Student: The target is an HTH arsR-type domain-containing protein from Alphaproteobacteria, possibly just one domain of it: MANYSASDSATLDRAFHALGDATRRGVIAQLSLGEASIAELAEPYDMALPSFLQHVRVLEKAGLVSSRKEGRVRHCRLEAARLAELKSWITQYQQAWAARLDRLDTFLNATDPKKDT

The starting binder is an antibody Fv: VH: QVQLQQSGPELVRPGASVKMSCKASGYDFTEHFMHWVKQRPGQALEWIGMILPKLDKSTLNQKFRGKATLNVDKSSNTAYMQLSSLTSEDSAVYYCARLDLGESYWGQGTTLTVSS VL: DIQMTQSPASLSASVGETVTITCRASENVYDDLTWYQQKQGKSPQLLVYNANDLKEGVPSRFSGSGSGTQFSLKINSLQPEDFGGYFCQHSLRAPFTFGGGTKLEVK

Modelled complex:
Amino acid sequence: MANYSASDSATLDRAFHALGDATRRGVIAQLSLGEASIAELAEPYDMALPSFLQHVRVLEKAGLVSSRKEGRVRHCRLEAARLAELKSWITQYQQAWAARLDRLDTFLNATDPKKDT
Amino acid sequence: QVQLQQSGPELVRPGASVKMSCKASGYDFTEHFMHWVKQRPGQALEWIGMILPKLDKSTLNQKFRGKATLNVDKSSNTAYMQLSSLTSEDSAVYYCARLDLGESYWGQGTTLTVSS
Amino acid sequence: DIQMTQSPASLSASVGETVTITCRASENVYDDLTWYQQKQGKSPQLLVYNANDLKEGVPSRFSGSGSGTQFSLKINSLQPEDFGGYFCQHSLRAPFTFGGGTKLEVK
Repeated sequence: MANYSASDSATLDRAFHALGDATRRGVIAQLSLGEASIAELAEPYDMALPSFLQHVRVLEKAGLVSSRKEGRVRHCRLEAARLAELKSWITQYQQAWAARLDRLDTFLNATDPKKDT
Repeated sequence: QVQLQQSGPELVRPGASVKMSCKASGYDFTEHFMHWVKQRPGQALEWIGMILPKLDKSTLNQKFRGKATLNVDKSSNTAYMQLSSLTSEDSAVYYCARLDLGESYWGQGTTLTVSS
Repeated sequence: DIQMTQSPASLSASVGETVTITCRASENVYDDLTWYQQKQGKSPQLLVYNANDLKEGVPSRFSGSGSGTQFSLKINSLQPEDFGGYFCQHSLRAPFTFGGGTKLEVK
């Protein structure tokens, strides 16, 4: 399996595309509770199995889900580390914005003519 | 305003079972995990498990398999935990909690005393 | 399962002092680490999430740092209301285990 980097543009595109769908977010939620078979994952959804499997494929290509066969049953699991990497990517921009606001606040306090010394 | 209201204290005998409740308000109960946490007097918090009401599915810490059972009633926005085969080791405060990124909401705790 | 080792188990300090509490994870948890404060007889309250992000309303004398397997909570210039219990918890994957806790007591 190829190594993924959260900073790789194509990898980020696949991950955010995968999360942009309610069915796929529902699959992720279920897998956070433990491994599940394809049949178990599909059960809450009123769609044909080939359509459901397309969602699983999108999640697998994004590195968010992996699967293995055990006999005739395909089991899926959540790749929690991949979610942690995406969260880290999002939060770096929040921290940069907070740092900018801190610099502005420092400047405004330094220039306030009514502030006691 | 999110609130989690837990059922009152329980005093039970060893070997019995107890079912405690956690009533949620102020948010969409079905869309968030509900966590359960144990704390013995003066000791650390122990994560028991969680349930997603929308799916009515749960996962438990292996330590609590066979001990705890998690359920929900979506019509009353209430989560339940049942503890079975009680021993003195089960005497503790039990919390329900909604644990989001950057937010945490905890019930007030239910005290369970198992007395021989 | 991921184990969280928190130290010290107890700590005595005076108002005005600076203290540091640490947590070690048995495997990489990235920045999926939360710090809670718990006062005697009360439910835990969130202080820090994402290892170093302060919950809104928490005083700036609190700070979290670290990533991966090593994390710290620092409290600068202790105030009387800061004494109590402190716990870390990871949120990478279930079970979401807690550290053993630190009791911060007034000297």

How does it sit?

Tutor: All structures and binding outcomes here are computed predictions, with no measurement behind them. Numbering is sequential along each chain. Binder residues carry HC or LC, for heavy or light chain, and unlabelled residues are the target's.

HC Phe33, HC Met50 and HC Thr59 gather around Leu33, with HC Thr59 also hydrogen-bonding to its backbone. HC Leu55 and HC Lys57 lie against Gln30. The light chain follows a helical stretch from Ala80 to Gln95, meeting alanines at one end and polar residues further along. There, Lys87 contacts both HC Leu101 and the light chain.

Student: LC Asp32, in CDR-L1, forms a salt bridge with Lys87. Does LC D32S enhance binding?

Tutor: Yes, predicted binding is enhanced, and this mutant becomes the incumbent. The serine hydrogen-bonds to Lys87. A carboxylate is costly to strip of water, so a small neutral partner may satisfy the lysine more cheaply.

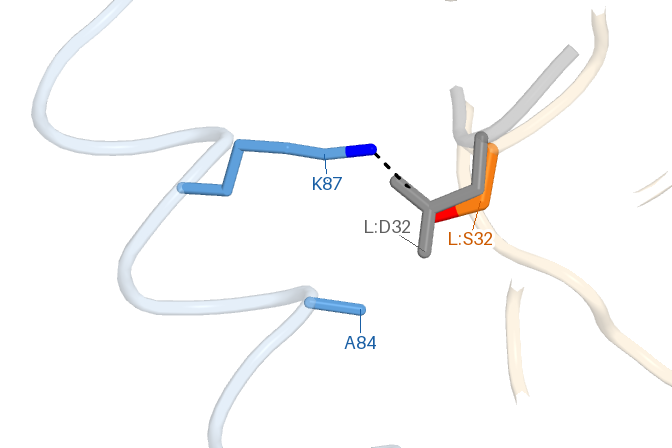
LC D32S beside the target's Ala84 and Lys87, with the old side chain gray, the new one orange and target residues blue. Only one of the repeated predictions is pictured each time, with dashes for its possible hydrogen bonds; the description keeps to bonds found in a majority of the models.

Student: LC Ala94, in CDR-L3, just grazes the target's Ser32. What does LC A94N do to the bound state?

Tutor: The modelled bound state is greatly destabilised, and no reliable pose emerges. Perhaps there is too little room for a larger, polar side chain.

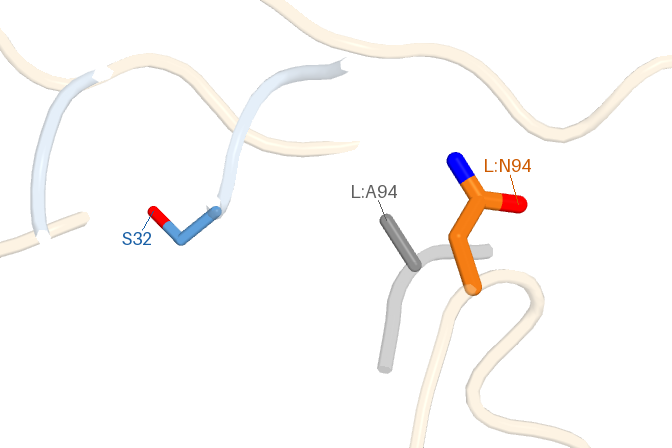
LC A94N near the target's Ser32.

Student: LC Tyr30, in CDR-L1, rests on Ala81 and Ala84. How does predicted affinity change with LC Y30R?

Tutor: It falls sharply, and the binder has no convincing placement. Alanines offer a flat, nonpolar surface, which probably suits an aromatic ring better than a flexible, charged arginine.

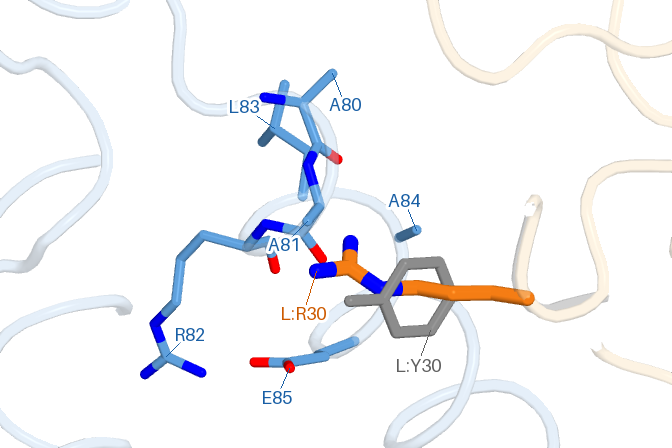
LC Y30R laid onto the earlier design's pose, with target residues Ala80 to Glu85.

Student: LC Arg93, in CDR-L3, only brushes Ala80. Is binding gained or reduced with LC R93G?

Tutor: Reduced, in the prediction. The glycine makes no lasting contact. Losing so faint a touch explains little, but glycine may loosen the loop that positions LC Leu92 against Ala80.

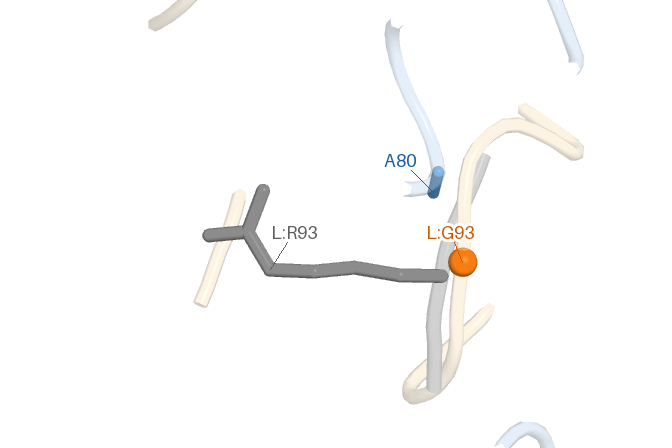
LC R93G near the target's Ala80.

Student: In the incumbent, HC Lys57 of CDR-H2 only skims Gln30 and Leu33. Which binds more tightly, HC K57L or the incumbent?

Tutor: The incumbent is predicted to, by a wide margin, and the mutant finds no dependable pose. The lysine's light contacts don't account for that. Its charge might complement nearby Glu40 and Glu43, though that is only an inference.

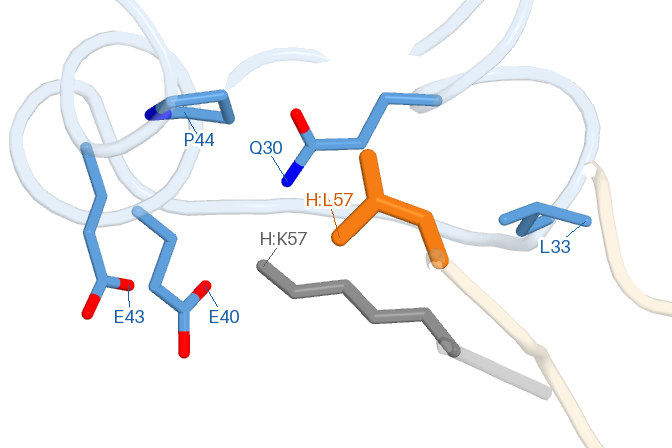
HC K57L with the target's Gln30, Leu33, Glu40, Glu43 and Pro44.

Student: LC Asp53, in CDR-L2, hydrogen-bonds to Gln95. Is binding enhanced by LC D53V?

Tutor: Yes, by prediction, so it joins LC D32S in the incumbent. The valine nestles against Gln94, LC Tyr49 gains a hydrogen bond to Gln94, and HC Leu101 and LC Asn50 now press on Thr91. Meanwhile Lys87 loses a salt bridge from LC Asp31 and a hydrogen bond from LC Asn50. Closer packing along this helix seems to outweigh the lost polar links.

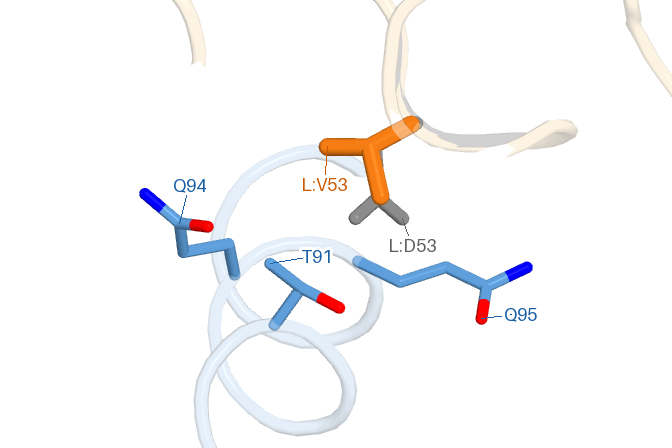
LC D53V with the target's Thr91, Gln94 and Gln95, the old binder laid onto the new pose.

Student: Next door, LC Asn52 now makes only marginal contact with Gln95. How does LC N52S affect the bound state?

Tutor: The computed bound state is essentially unaltered, so the incumbent stays. The serine hydrogen-bonds to Gln95, while LC Val53 comes away from Gln94. These changes may cancel, or an exposed hydrogen bond may simply add little.

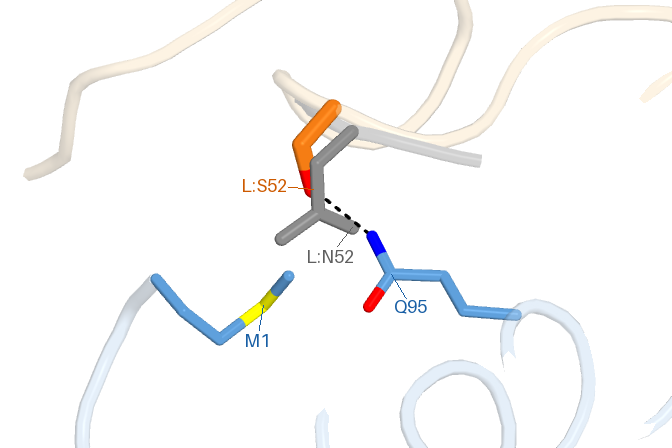
LC N52S with the target's Gln95 and Met1.

Student: HC Ser58, in CDR-H2, lightly touches Leu33. What happens to predicted affinity with HC S58D?

Tutor: It falls. The aspartate touches Leu33 just as lightly, and the distant contact between LC Val53 and Gln94 disappears. A negative charge may be unwelcome beside this hydrophobic patch, but the contacts leave the cause open.

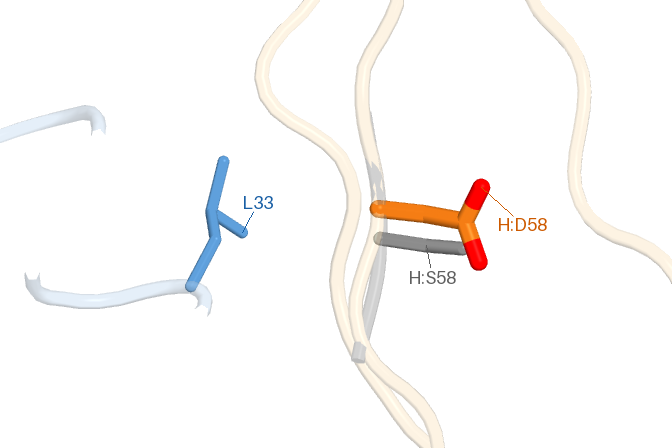
HC S58D near the target's Leu33.

Student: Back to HC Lys57, at the fringe of Gln30 and Leu33. Does HC K57P gain or reduce binding?

Tutor: Predicted binding is heavily reduced, with no trustworthy pose. Proline could distort the loop, but leucine fared badly too, so the loss of the lysine itself is the simpler explanation.

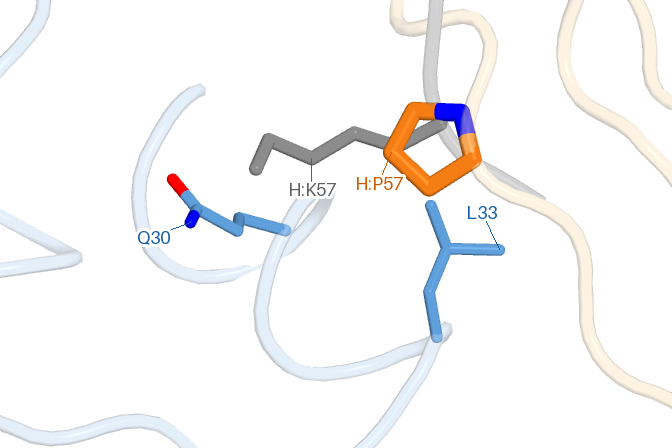
HC K57P near the target's Gln30 and Leu33.

Student: LC Tyr49, a framework residue, leans on Gln94 and hydrogen-bonds to it. Which is the tighter binder, LC Y49V or the incumbent?

Tutor: Neither; they look equivalent in the model, and the incumbent is kept. The valine has no stable target contact, and HC Leu101 leaves Thr91, while HC Leu55 picks up Pro44. Either the tyrosine contributes little or the new packing compensates.

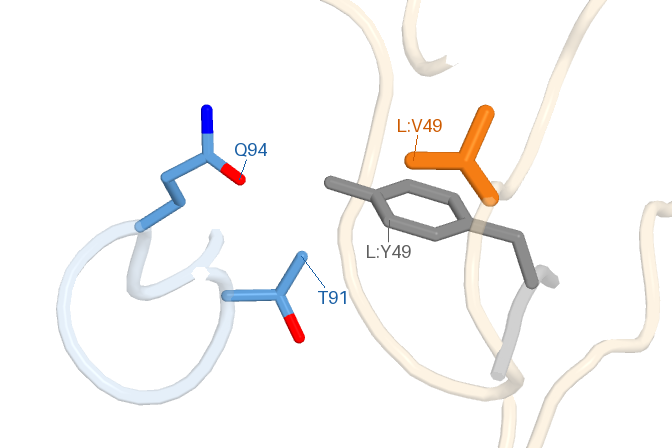
LC Y49V with the target's Thr91 and Gln94.

Student: LC Leu92, in CDR-L3, sits against Ala80. Does LC L92H enhance binding?

Tutor: No, predicted binding is greatly diminished. The histidine reaches both Ala80 and Ala81, and LC Asn50 regains its hydrogen bond to Lys87. However, HC Leu101 loses Thr91, LC Val53 loses Gln94, and LC Ser91 loses a hydrogen bond to Lys87. A rigid ring here may disturb the fit further along the helix.

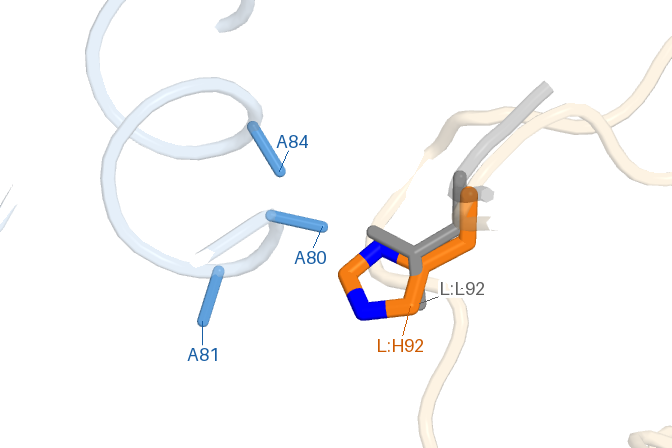
LC L92H beside the target's Ala80, Ala81 and Ala84.

Student: HC Leu101, in CDR-H3, lies across Lys87 and Thr91. How would you characterise the impact of HC L101Y on the bound state?

Tutor: It is predicted to be destabilised. The tyrosine covers the same residues, but the binder shifts. LC Asn50 trades its Thr91 packing for a hydrogen bond to Lys87, and both LC Tyr49's hydrogen bond and LC Val53's packing at Gln94 go. The hydroxyl-tipped side chain may be too long or too polar for this spot.

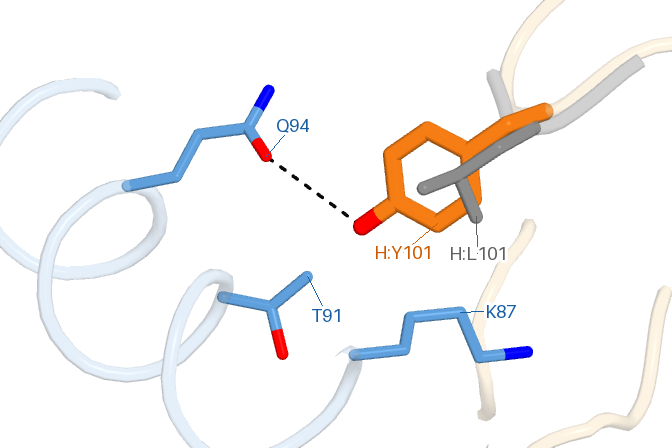
HC L101Y with the target's Lys87, Thr91 and Gln94.

Student: Returning to LC Leu92 and its contact with Ala80, how does predicted affinity respond to LC L92W?

Tutor: It drops steeply, and no credible pose is found. Together with histidine, this suggests the position wants a moderately sized aliphatic side chain and accommodates rings poorly.

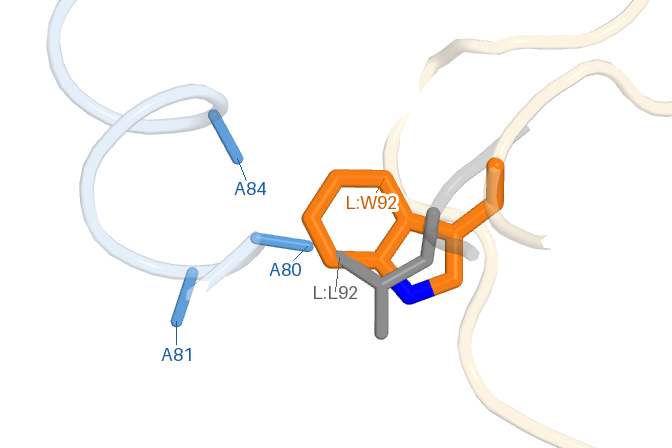
LC L92W near the target's Ala80, Ala81 and Ala84.

Student: And HC Leu101 again, on Lys87 and Thr91: is binding gained or reduced with HC L101F?

Tutor: Gained, according to the prediction, and the mutation is carried forward with LC D32S+D53V. The phenylalanine still covers Lys87 and Thr91. Elsewhere HC Phe33 reaches the target's Ser32, HC Leu52 reaches Ala29, and HC Leu55 reaches Pro44. The price is LC Asn50's packing and LC Ser91's hydrogen bond at Lys87, plus LC Val53's contact with Gln94. The ring seems to seat the heavy chain better, which points to the hydroxyl as tyrosine's problem.

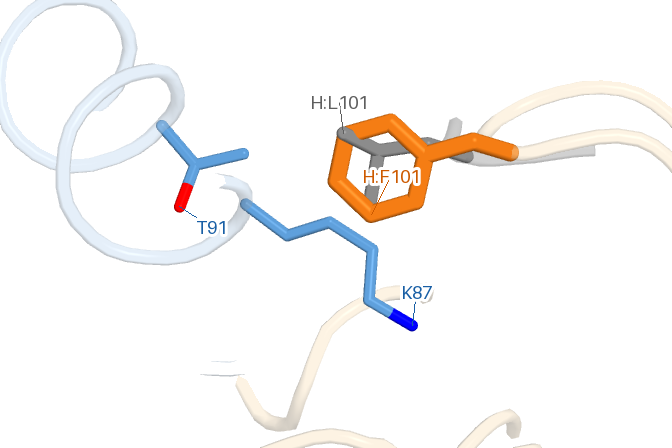
HC L101F with the target's Lys87 and Thr91.

Student: In this incumbent, LC Ala94 still grazes the target's Ser32. Which binds more tightly now, the LC A94N mutant or the incumbent?

Tutor: The incumbent, by a large predicted margin. The asparagine finds no steady partner and the pose moves. HC Phe33 and HC Met50 leave the target's Ser32, and HC Phe33 also leaves Ala29. New contacts, including HC Lys57 on Leu33 and LC Tyr30 on Glu85, don't compensate. The same result in both backgrounds suggests this position needs to stay small.

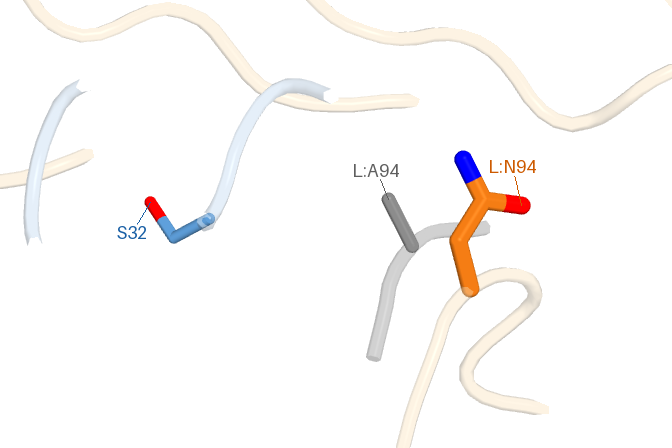
LC A94N in the updated background, near the target's Ser32.

Student: LC Ser32 hydrogen-bonds to Lys87. Is binding enhanced by the reversion LC S32D?

Tutor: No, it is strongly diminished in the model. The salt bridge to Lys87 returns, but LC Asn50 loses a hydrogen bond to Ser88 and LC Val53 loses its current packing on Thr91. As before, the aspartate appears to cost more than its ion pair repays.

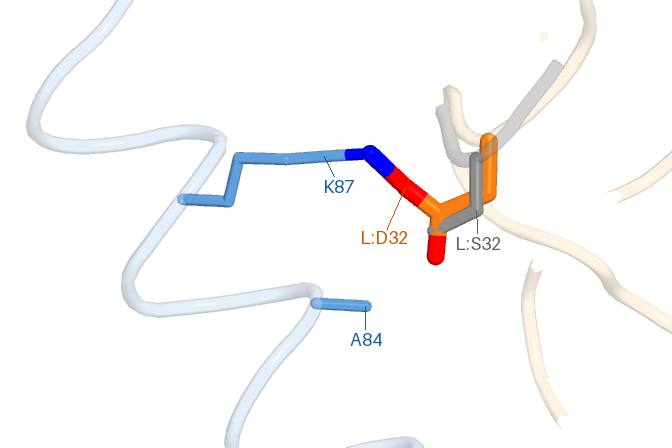
LC S32D beside the target's Ala84 and Lys87.

Student: HC Lys57 remains in slight contact with Gln30 and Leu33. What does HC K57N do to the bound state?

Tutor: The predicted bound state is severely destabilised. The asparagine settles on Leu33 and HC Leu55 reaches Ala29, but the binder shifts, pulling HC Phe33 off Ala29 and both it and HC Met50 off the target's Ser32. Nonpolar, cyclic and polar replacements all fare badly, consistent with a role for lysine's charge or length.

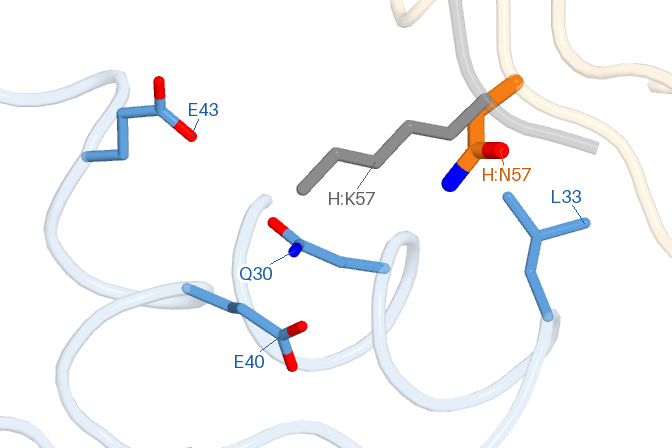
HC K57N with the target's Gln30, Leu33, Glu40 and Glu43.

Student: Its neighbour HC Asp56 has no consistent contact with the target. How does predicted affinity change with HC D56S?

Tutor: It holds steady, and the incumbent stands. The serine also stays clear of the target, probably facing solvent. HC Lys57 gains a hydrogen bond to Gln30, with no evident benefit.

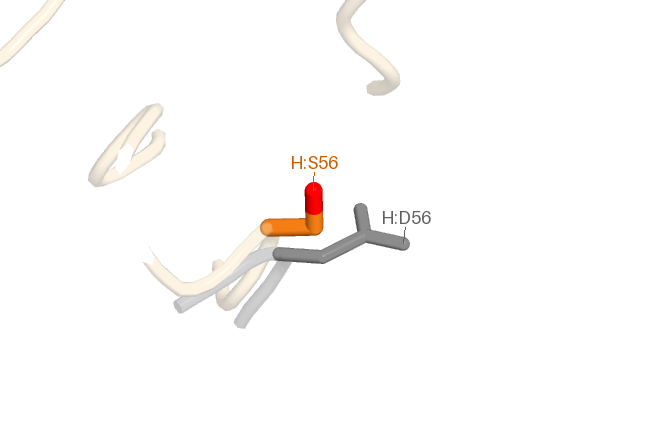
HC D56S, with no target residue close enough to be drawn.

Student: Which design is best overall?

Tutor: The one combining LC D32S+D53V with HC L101F. It is predicted to bind far better than the start, with a confidently modelled interface.

Its sequence is: VH: QVQLQQSGPELVRPGASVKMSCKASGYDFTEHFMHWVKQRPGQALEWIGMILPKLDKSTLNQKFRGKATLNVDKSSNTAYMQLSSLTSEDSAVYYCARLDFGESYWGQGTTLTVSS VL: DIQMTQSPASLSASVGETVTITCRASENVYDSLTWYQQKQGKSPQLLVYNANVLKEGVPSRFSGSGSGTQFSLKINSLQPEDFGGYFCQHSLRAPFTFGGGTKLEVK

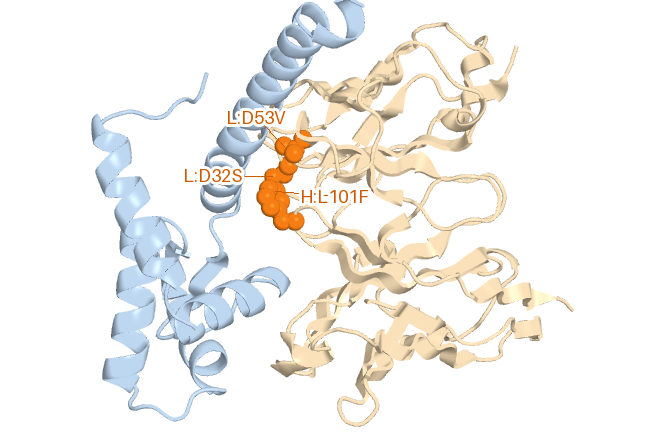
The whole final complex, with the target pale blue, the binder pale orange and side chains that differ from the start as orange spheres.

Student: So what does this target want from a binder?

Tutor: The predictions favor covering two patches. Around Ala29, the target's Ser32 and Leu33, the design uses hydrophobic HC Phe33, HC Met50 and HC Leu52, with HC Thr59 bonding to the Leu33 backbone and HC Leu55 on Gln30 and Pro44. Those positions were not varied, so their support comes from the modelled contacts alone.

Along the other patch, the predictions favor LC Tyr30 and aliphatic LC Leu92 on the alanines, HC Phe101 across Lys87 and Thr91, and nonpolar LC Val53 on Thr91. Small, neutral LC Ser32 suits Lys87, while LC Asp31 and LC Asn50 hydrogen-bond to Ser88. LC Tyr49, LC Asn52 and HC Asp56 each tolerate the replacement tried.

They also favor keeping HC Lys57, LC Arg93 and small LC Ala94, despite their faint contacts. They disfavor aspartate at LC 32, LC 53 and HC 58, arginine at LC 30, rings at LC 92 and tyrosine at HC 101. An extra salt bridge or local contact tends not to pay when it disturbs the packing elsewhere.